Target, a response regulator from Cytophagales: MMKKVECILLVDDDEATNYLNELMITELDLTEHLLQARNGKMALDLLQEHARQHQRLPNLILIDINMPVMDGFAFINAYRQLNLHSNPSLIAVLTTSPNASDMERVRNIGINDYIVKPLTEQILLKLLEKL

Starting binder, a nanobody numbered sequentially along its chain: EVQLQASGGGLVQPGGSLRLSCAASGISLSEAYMSWYRQAPGKQREVVATITKRGITGYQDSVEGRFTISRDMAKNTVYLQMNSLKPEDTAVYFCNAFRPYRGGEDYWGQGTQVTVSS

Backbone model:
């Protein structure tokens, strides 16, 4: 029996994409809490604030790697250095335009979930099975 | 012992085509990211194309639309179809297998020379 996950974080600079993913996640009733950020810096600030206040940290982070201000790679590196919780989030990387250099970076930092947008129900459910 | 055997290089005129092959043994394509890299004289080796263990493909910007990575699971072999070749594509091409489990392991094949005459 699949359990509802406690917290999911969406990080994407595209408001429409964040909104559509939010609708899918809430309609499927997949999580108790959904967090959203429009760039890596906002995502880090949000996670640090939640950690400081002893609030929920995400089980799953869905992050676009090409963002202004702080890209997804910079975010992942900074997030891991902060070591905010003992059971780190599953990270899935989303992109509209895969390229070999980004795919190489993603594999080298140990991310196994590289997804071409749009995020679909089928892909999301398969990710959640890993939790 | 993982072994990768690359072949199919050669001399070709600009605008021509070549197909590289990389036969893998000791590792299944379903377990690995398979990539083609190239190294031109005096330059660093760079990734050209990758296919993930789930079949997602990605390309370097300079080759997208001209090169196609593919695989034959029954033959445990990866291919690079190179079309509309340019002198800038001249390089030694290497096949790479990356097994992502437990921090990741890279395996490299012998290079195959591709030369595009100017």
């Amino acid at each position: 029996m699949m359990k509802k996950v406690e917290c999911i974080l969406l990080v994407d600079d595209d408001e429409a994409t964040n909104y559509l993913n939010e609708l899918m996640i809430t309609e499927l009733d997949l999580t108790e809490h959904l967090l959203q950020a429009r760039n890596g810096k906002m995502a880090l600030d949000l996670l640090q604030e939640h950690a400081r206040q002893h609030q929920r940290l995400p089980n799953l982070i869905l992050i676009d790697i090409n963002m202004p201000v702080m890209d997804g790679f910079a975010f992942i590196n900074a997030y891991r250095q902060l070591n905010l919780h003992s059971n780190p989030s599953l990270i899935a990387v989303l992109t509209t335009s895969p390229n070999a250099s980004d795919m190489e970076r993603v594999r080298n930092i140990g991310i196994n979930d590289y997804i071409v947008k749009p995020l679909t129900e089928q892909i999301l459910l398969k990710l959640l099975e890993k939790l | 012992e993982v072994q990768l055997q690359a072949s199919g290089g050669g001399l070709v005129q600009p605008g021509g085509s070549l197909r590289l092959s990389c036969a893998a043994s000791g590792i299944s394509l379903s377990e690995a990211y398979m990539s083609w890299y190239r190294q031109a004289p005096g330059k660093q080796r760079e990734v050209v194309a990758t296919i993930t263990k789930r079949g997602i493909t990605g390309y370097q910007d300079s080759v997208e639309g001209r090169f196609t990575i593919s695989r034959d699971m029954a033959k445990n072999t990866v291919y690079l179809q190179m079309n509309s070749l340019k002198p800038e594509d001249t390089a030694v091409y290497f096949c790479n297998a990356f097994r992502p489990y437990r921090g990741g392991e890279d395996y490299w094949g012998q290079g195959t020379q591709v030369t595009v005459s100017s």

The site spans the target's helical residues from Ala100 to Arg107, flanking loops, a strand carrying Asp113, Tyr114 and Val116, and nearby Lys126 and Lys130. All structures and outcomes here come from computation, not experiment. Each candidate is compared with the working design, the best binder so far.

Q: Does Tyr59Arg undermine what the working design already does well?

A: Yes, it is predicted to bind worse. Tyr59, in CDR2, forms a backbone-to-backbone hydrogen bond with the target's Ala100, while the candidate has no reliable pose. Arginine could make the same bond, so its long, charged side chain may be the difficulty.

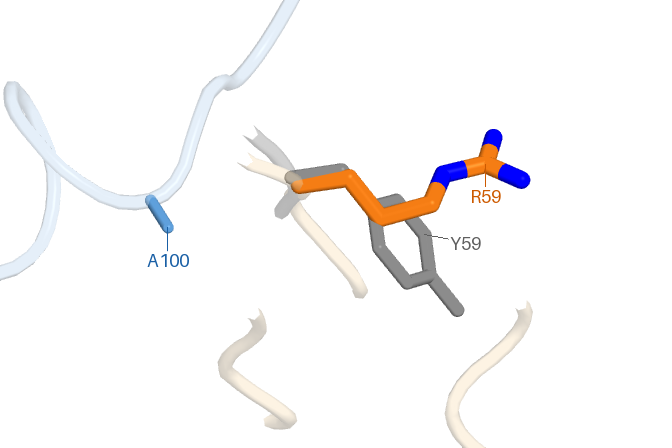
Tyr59Arg beside the target's Ala100, with the old side chain gray, the new one orange and target residues blue. Each close-up shows one of several predicted models, with close polar atoms joined by dashes; only those that persist from model to model count as bonds in the text.

Q: Does Tyr33Trp + Thr50Lys + Tyr59Ile weaken the interaction?

A: Yes, the modelled interaction weakens. Tyr33 in CDR1 rests against the target's Arg107, and Thr50 in CDR2 against its Met103. The candidate cannot be placed confidently. Lysine may suit the greasy methionine poorly, but no swap is isolated.

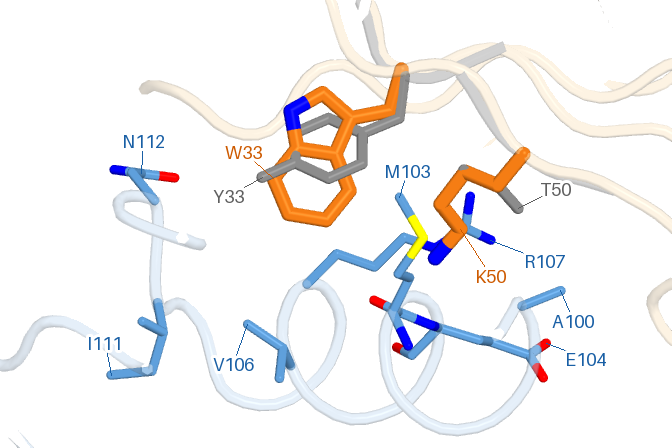
Tyr33Trp and Thr50Lys, overlaid on the earlier pose, near the target's Met103, Arg107 and Asn112.

Q: Is the Arg54Asp candidate going to bind worse?

A: No, it is expected to bind better, and it becomes the working design. Neither residue at this CDR2 position holds a steady contact, so contacts do not explain the gain. Reversing the charge may ease repulsion near the target's Lys130.

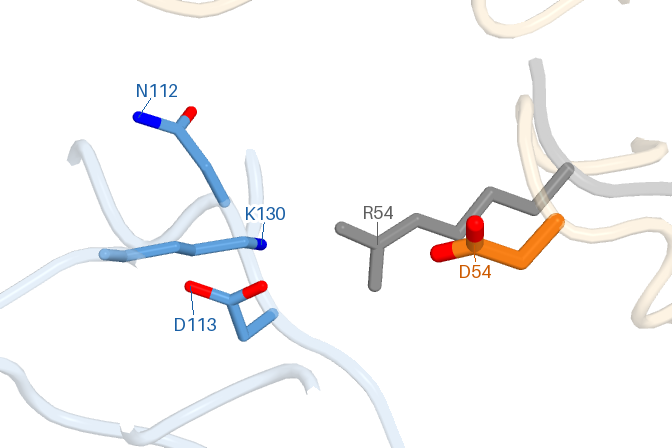
Arg54Asp with the target's Asn112, Asp113 and Lys130.

Q: What happens to affinity with Thr50Phe + Thr57Leu + Asp106Tyr?

A: Predicted affinity falls sharply. Thr50 lies against the target's Met103, Thr57 grazes its Pro98 and Met103, and Asp106 in CDR3 forms a salt bridge with its Arg107. No dependable pose remains. Added bulk, the lost charge or both could be responsible.

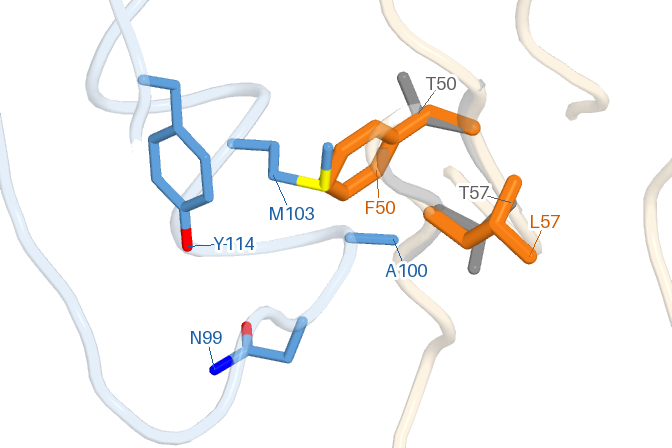
Thr50Phe and Thr57Leu, overlaid on the earlier pose, near the target's Ala100, Met103 and Tyr114.

Q: Does Tyr59Gly undermine the working design?

A: No, it keeps pace in the prediction, but is not adopted. Glycine preserves the backbone bond to the target's Ala100, and the binder's Gln60 gains a hydrogen bond to the target's Ser101. The tyrosine ring appears dispensable.

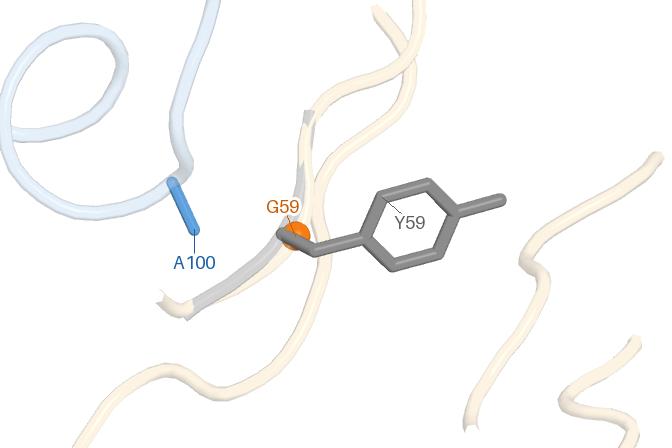
Tyr59Gly beside the target's Ala100.

Q: Does Ser35Phe weaken the interaction?

A: Yes, the computed interaction is far weaker. Ser35 in CDR1 only brushes the target's Arg107, yet phenylalanine leaves no credible pose. The ring probably crowds the space where the binder's Tyr37, Asn96 and Asp106 hold that arginine.

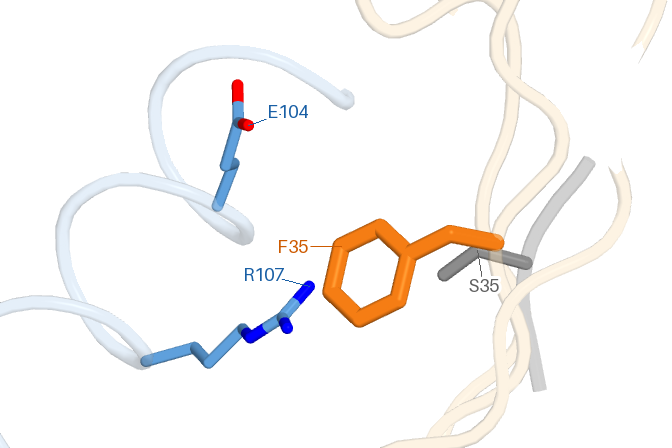
Ser35Phe with the target's Glu104 and Arg107.

Q: Is the Tyr101Trp candidate going to bind worse?

A: No, it is expected to bind about equally, and the working design stays. Tyr101 in CDR3 skims the target's Asn112, and tryptophan finds no lasting contact, suggesting a peripheral position.

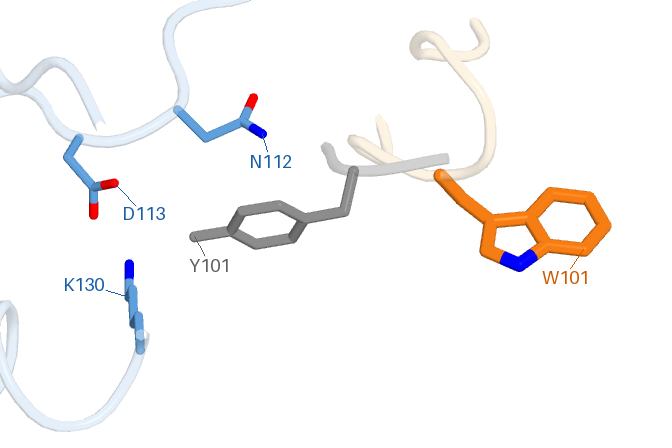
Tyr101Trp with the target's Asn112, Asp113 and Lys130.

Q: What happens to affinity with Ile56Ala + Phe98Gln + Asp106Trp?

A: Predicted affinity drops steeply. Ile56 in CDR2 covers the target's Pro98, Met103 and Val116, while Phe98 in CDR3 leans on its Arg107, the partner of Asp106. The candidate has no trustworthy pose. It gives up hydrophobic surface and a salt bridge together, so their shares cannot be separated.

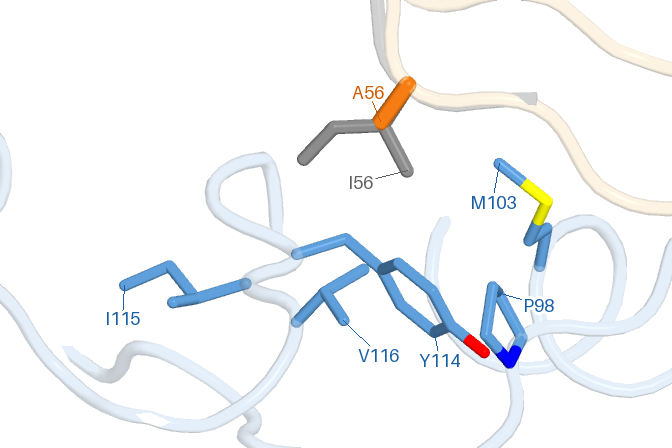
Ile56Ala, overlaid on the earlier pose, near the target's Pro98, Met103 and Val116.

Q: Does Tyr101Phe undermine the working design?

A: No, predicted binding stays level, and the swap is not kept. The faint touch on the target's Asn112 disappears, so the tyrosine hydroxyl seems to contribute little.

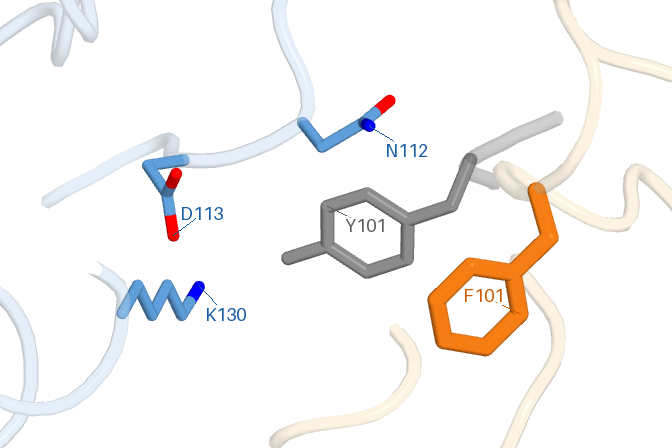
Tyr101Phe with the target's Asn112, Asp113 and Lys130.

Q: Does Asp106Trp alone weaken the interaction?

A: Yes, the modelled interaction weakens greatly. Tryptophan cannot replace the salt bridge to the target's Arg107, and the pose becomes uncertain. This swap is enough for a large loss, probably through lost charge pairing, though bulk may contribute.

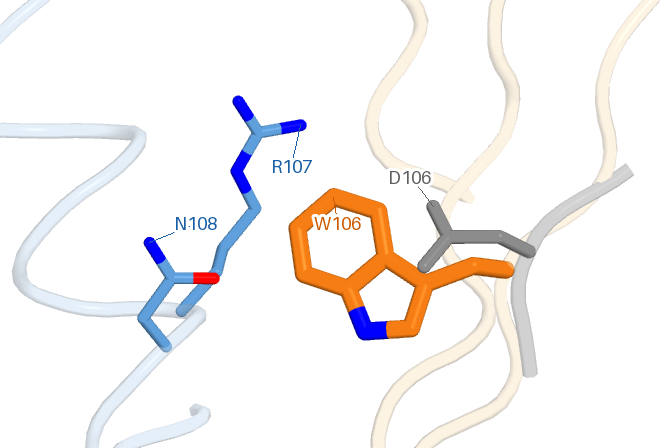
Asp106Trp with the target's Arg107 and Asn108.

Q: Is the Lys53Arg + Tyr101Arg + Gly103Arg candidate going to bind worse?

A: Yes, far worse by prediction, with no settled pose. Lys53 in CDR2 already sits near the target's like-charged Lys130, while the binder's Tyr101 makes scant contact and its Gly103 nothing steady. Extra positive charge may be repelled, or CDR3 may need glycine's flexibility.

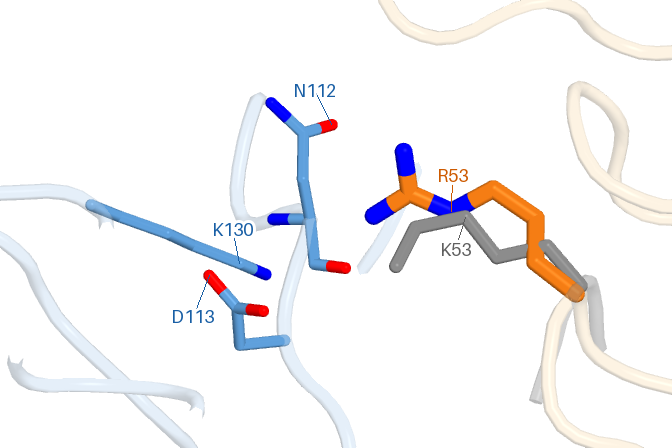
Lys53Arg, overlaid on the earlier pose, near the target's Asn112, Asp113 and Lys130.

Q: What happens to affinity with Lys53Arg + Asp54Arg + Tyr101Arg?

A: Predicted affinity falls. Arg53 gains a hydrogen bond to the backbone of the target's Asn112, and the restored Arg54 a salt bridge with its Asp113, while Arg101 holds no steady contact. However, Arg53 and Arg54 both lie near the target's Lys130, where repulsion may outweigh the new bonds.

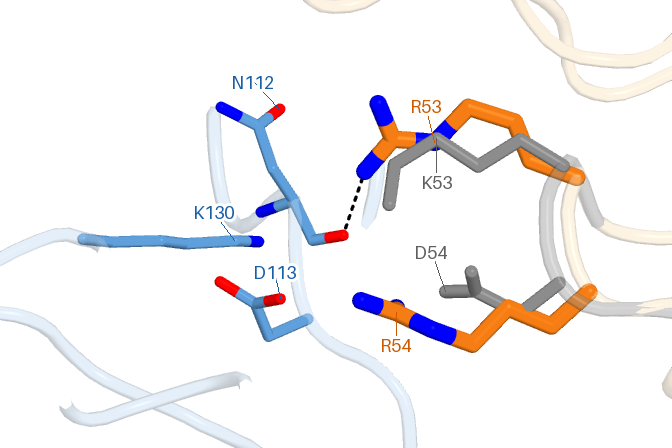
Lys53Arg and Asp54Arg with the target's Asn112, Asp113 and Lys130.

Q: Does Thr52Phe + Gly58Ile + Phe98Asp undermine the working design?

A: Yes, severely, according to the prediction. In CDR2, Thr52 lightly touches the target's Met103, and Gly58 skirts that residue and Pro98 through Ala100. The candidate cannot be positioned reliably. Crowding there, or losing Phe98's ring against the target's Arg107, could each explain it.

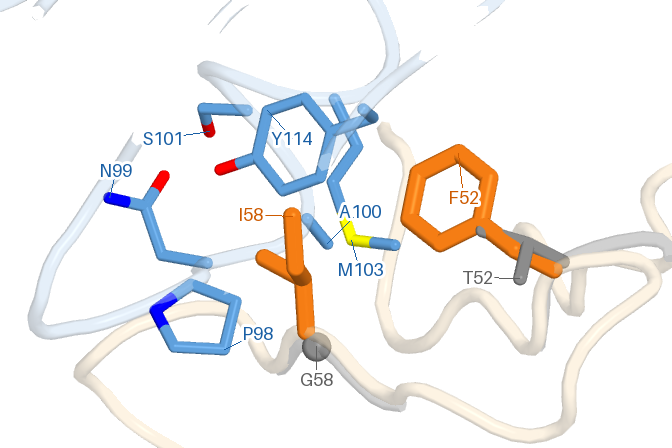
Gly58Ile and Thr52Phe, overlaid on the earlier pose, near the target's Pro98, Ala100 and Met103.

Q: Does Ile56Val + Tyr59Gly + Tyr101Ser weaken the interaction?

A: No, the modelled interaction tightens, and all three swaps enter the working design. Val56 keeps the target's Pro98 and Val116 but releases Met103, Gly59 retains the backbone bond, and Ser101 makes no steady contact. The binder's Asp54 gains a salt bridge with the target's Lys126, and its Gln60 a hydrogen bond with the target's Ser101. Smaller side chains may let the binder settle better, though no single swap earns the credit.

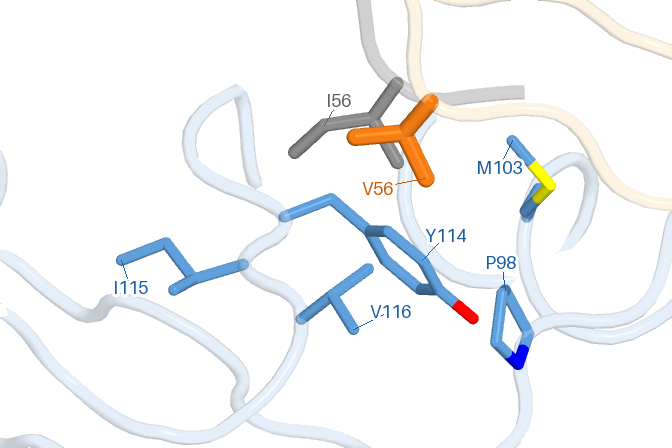
Ile56Val with the target's Pro98, Met103 and Val116.

Q: Is the Tyr33Trp candidate going to bind worse?

A: No, it is expected to bind far better, and it is kept. In the working design, Tyr33 hydrogen-bonds to the backbone of the target's Asn112. Tryptophan trades that bond for packing against the target's Met103, Arg107, Asn112 and Tyr114, probably because its broader ring fills the space between helix and strand. The earlier loss with this swap therefore likely reflects its companions or the different background.

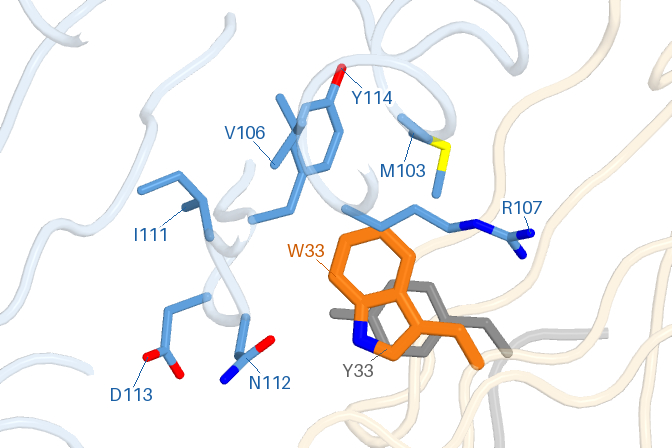
Tyr33Trp with the target's Met103, Arg107, Asn112 and Tyr114.

The best design carries Tyr33Trp + Arg54Asp + Ile56Val + Tyr59Gly + Tyr101Ser. It has a confidently modelled interface and is predicted to bind far better than the start.

Final binder: EVQLQASGGGLVQPGGSLRLSCAASGISLSEAWMSWYRQAPGKQREVVATITKDGVTGGQDSVEGRFTISRDMAKNTVYLQMNSLKPEDTAVYFCNAFRPSRGGEDYWGQGTQVTVSS

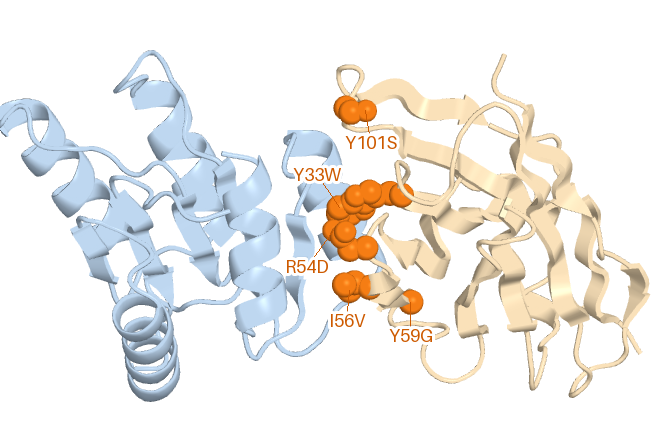
The final complex, with the target pale blue, the binder pale orange and side chains that differ from the start as orange spheres.

The predictions favor a binder that surrounds the target's Arg107, with a broad tryptophan ring at 33, aromatic Phe98, acidic Asp106, and hydrogen bonds from Tyr37 and Asn96. Binder residues Val47, Thr50 and Pro100 add packing, and compact, hydrophobic Val56 ends up against the target's Tyr114 and Val116. Position 59 binds through its backbone, so glycine suffices, while neighboring Gln60 supplies a hydrogen bond. An acid at 54 suits the target's nearby lysines, and 101 tolerates different aromatic rings.

The predictions disfavor a bulky ring at 35, arginine at 59 and replacing the acid at 106 with a ring. Less certainly, since these swaps appear only in combination, they also argue against larger side chains at 50, 52, 57 and 58, polar replacements for Phe98, and clustered arginines facing the target's Lys130.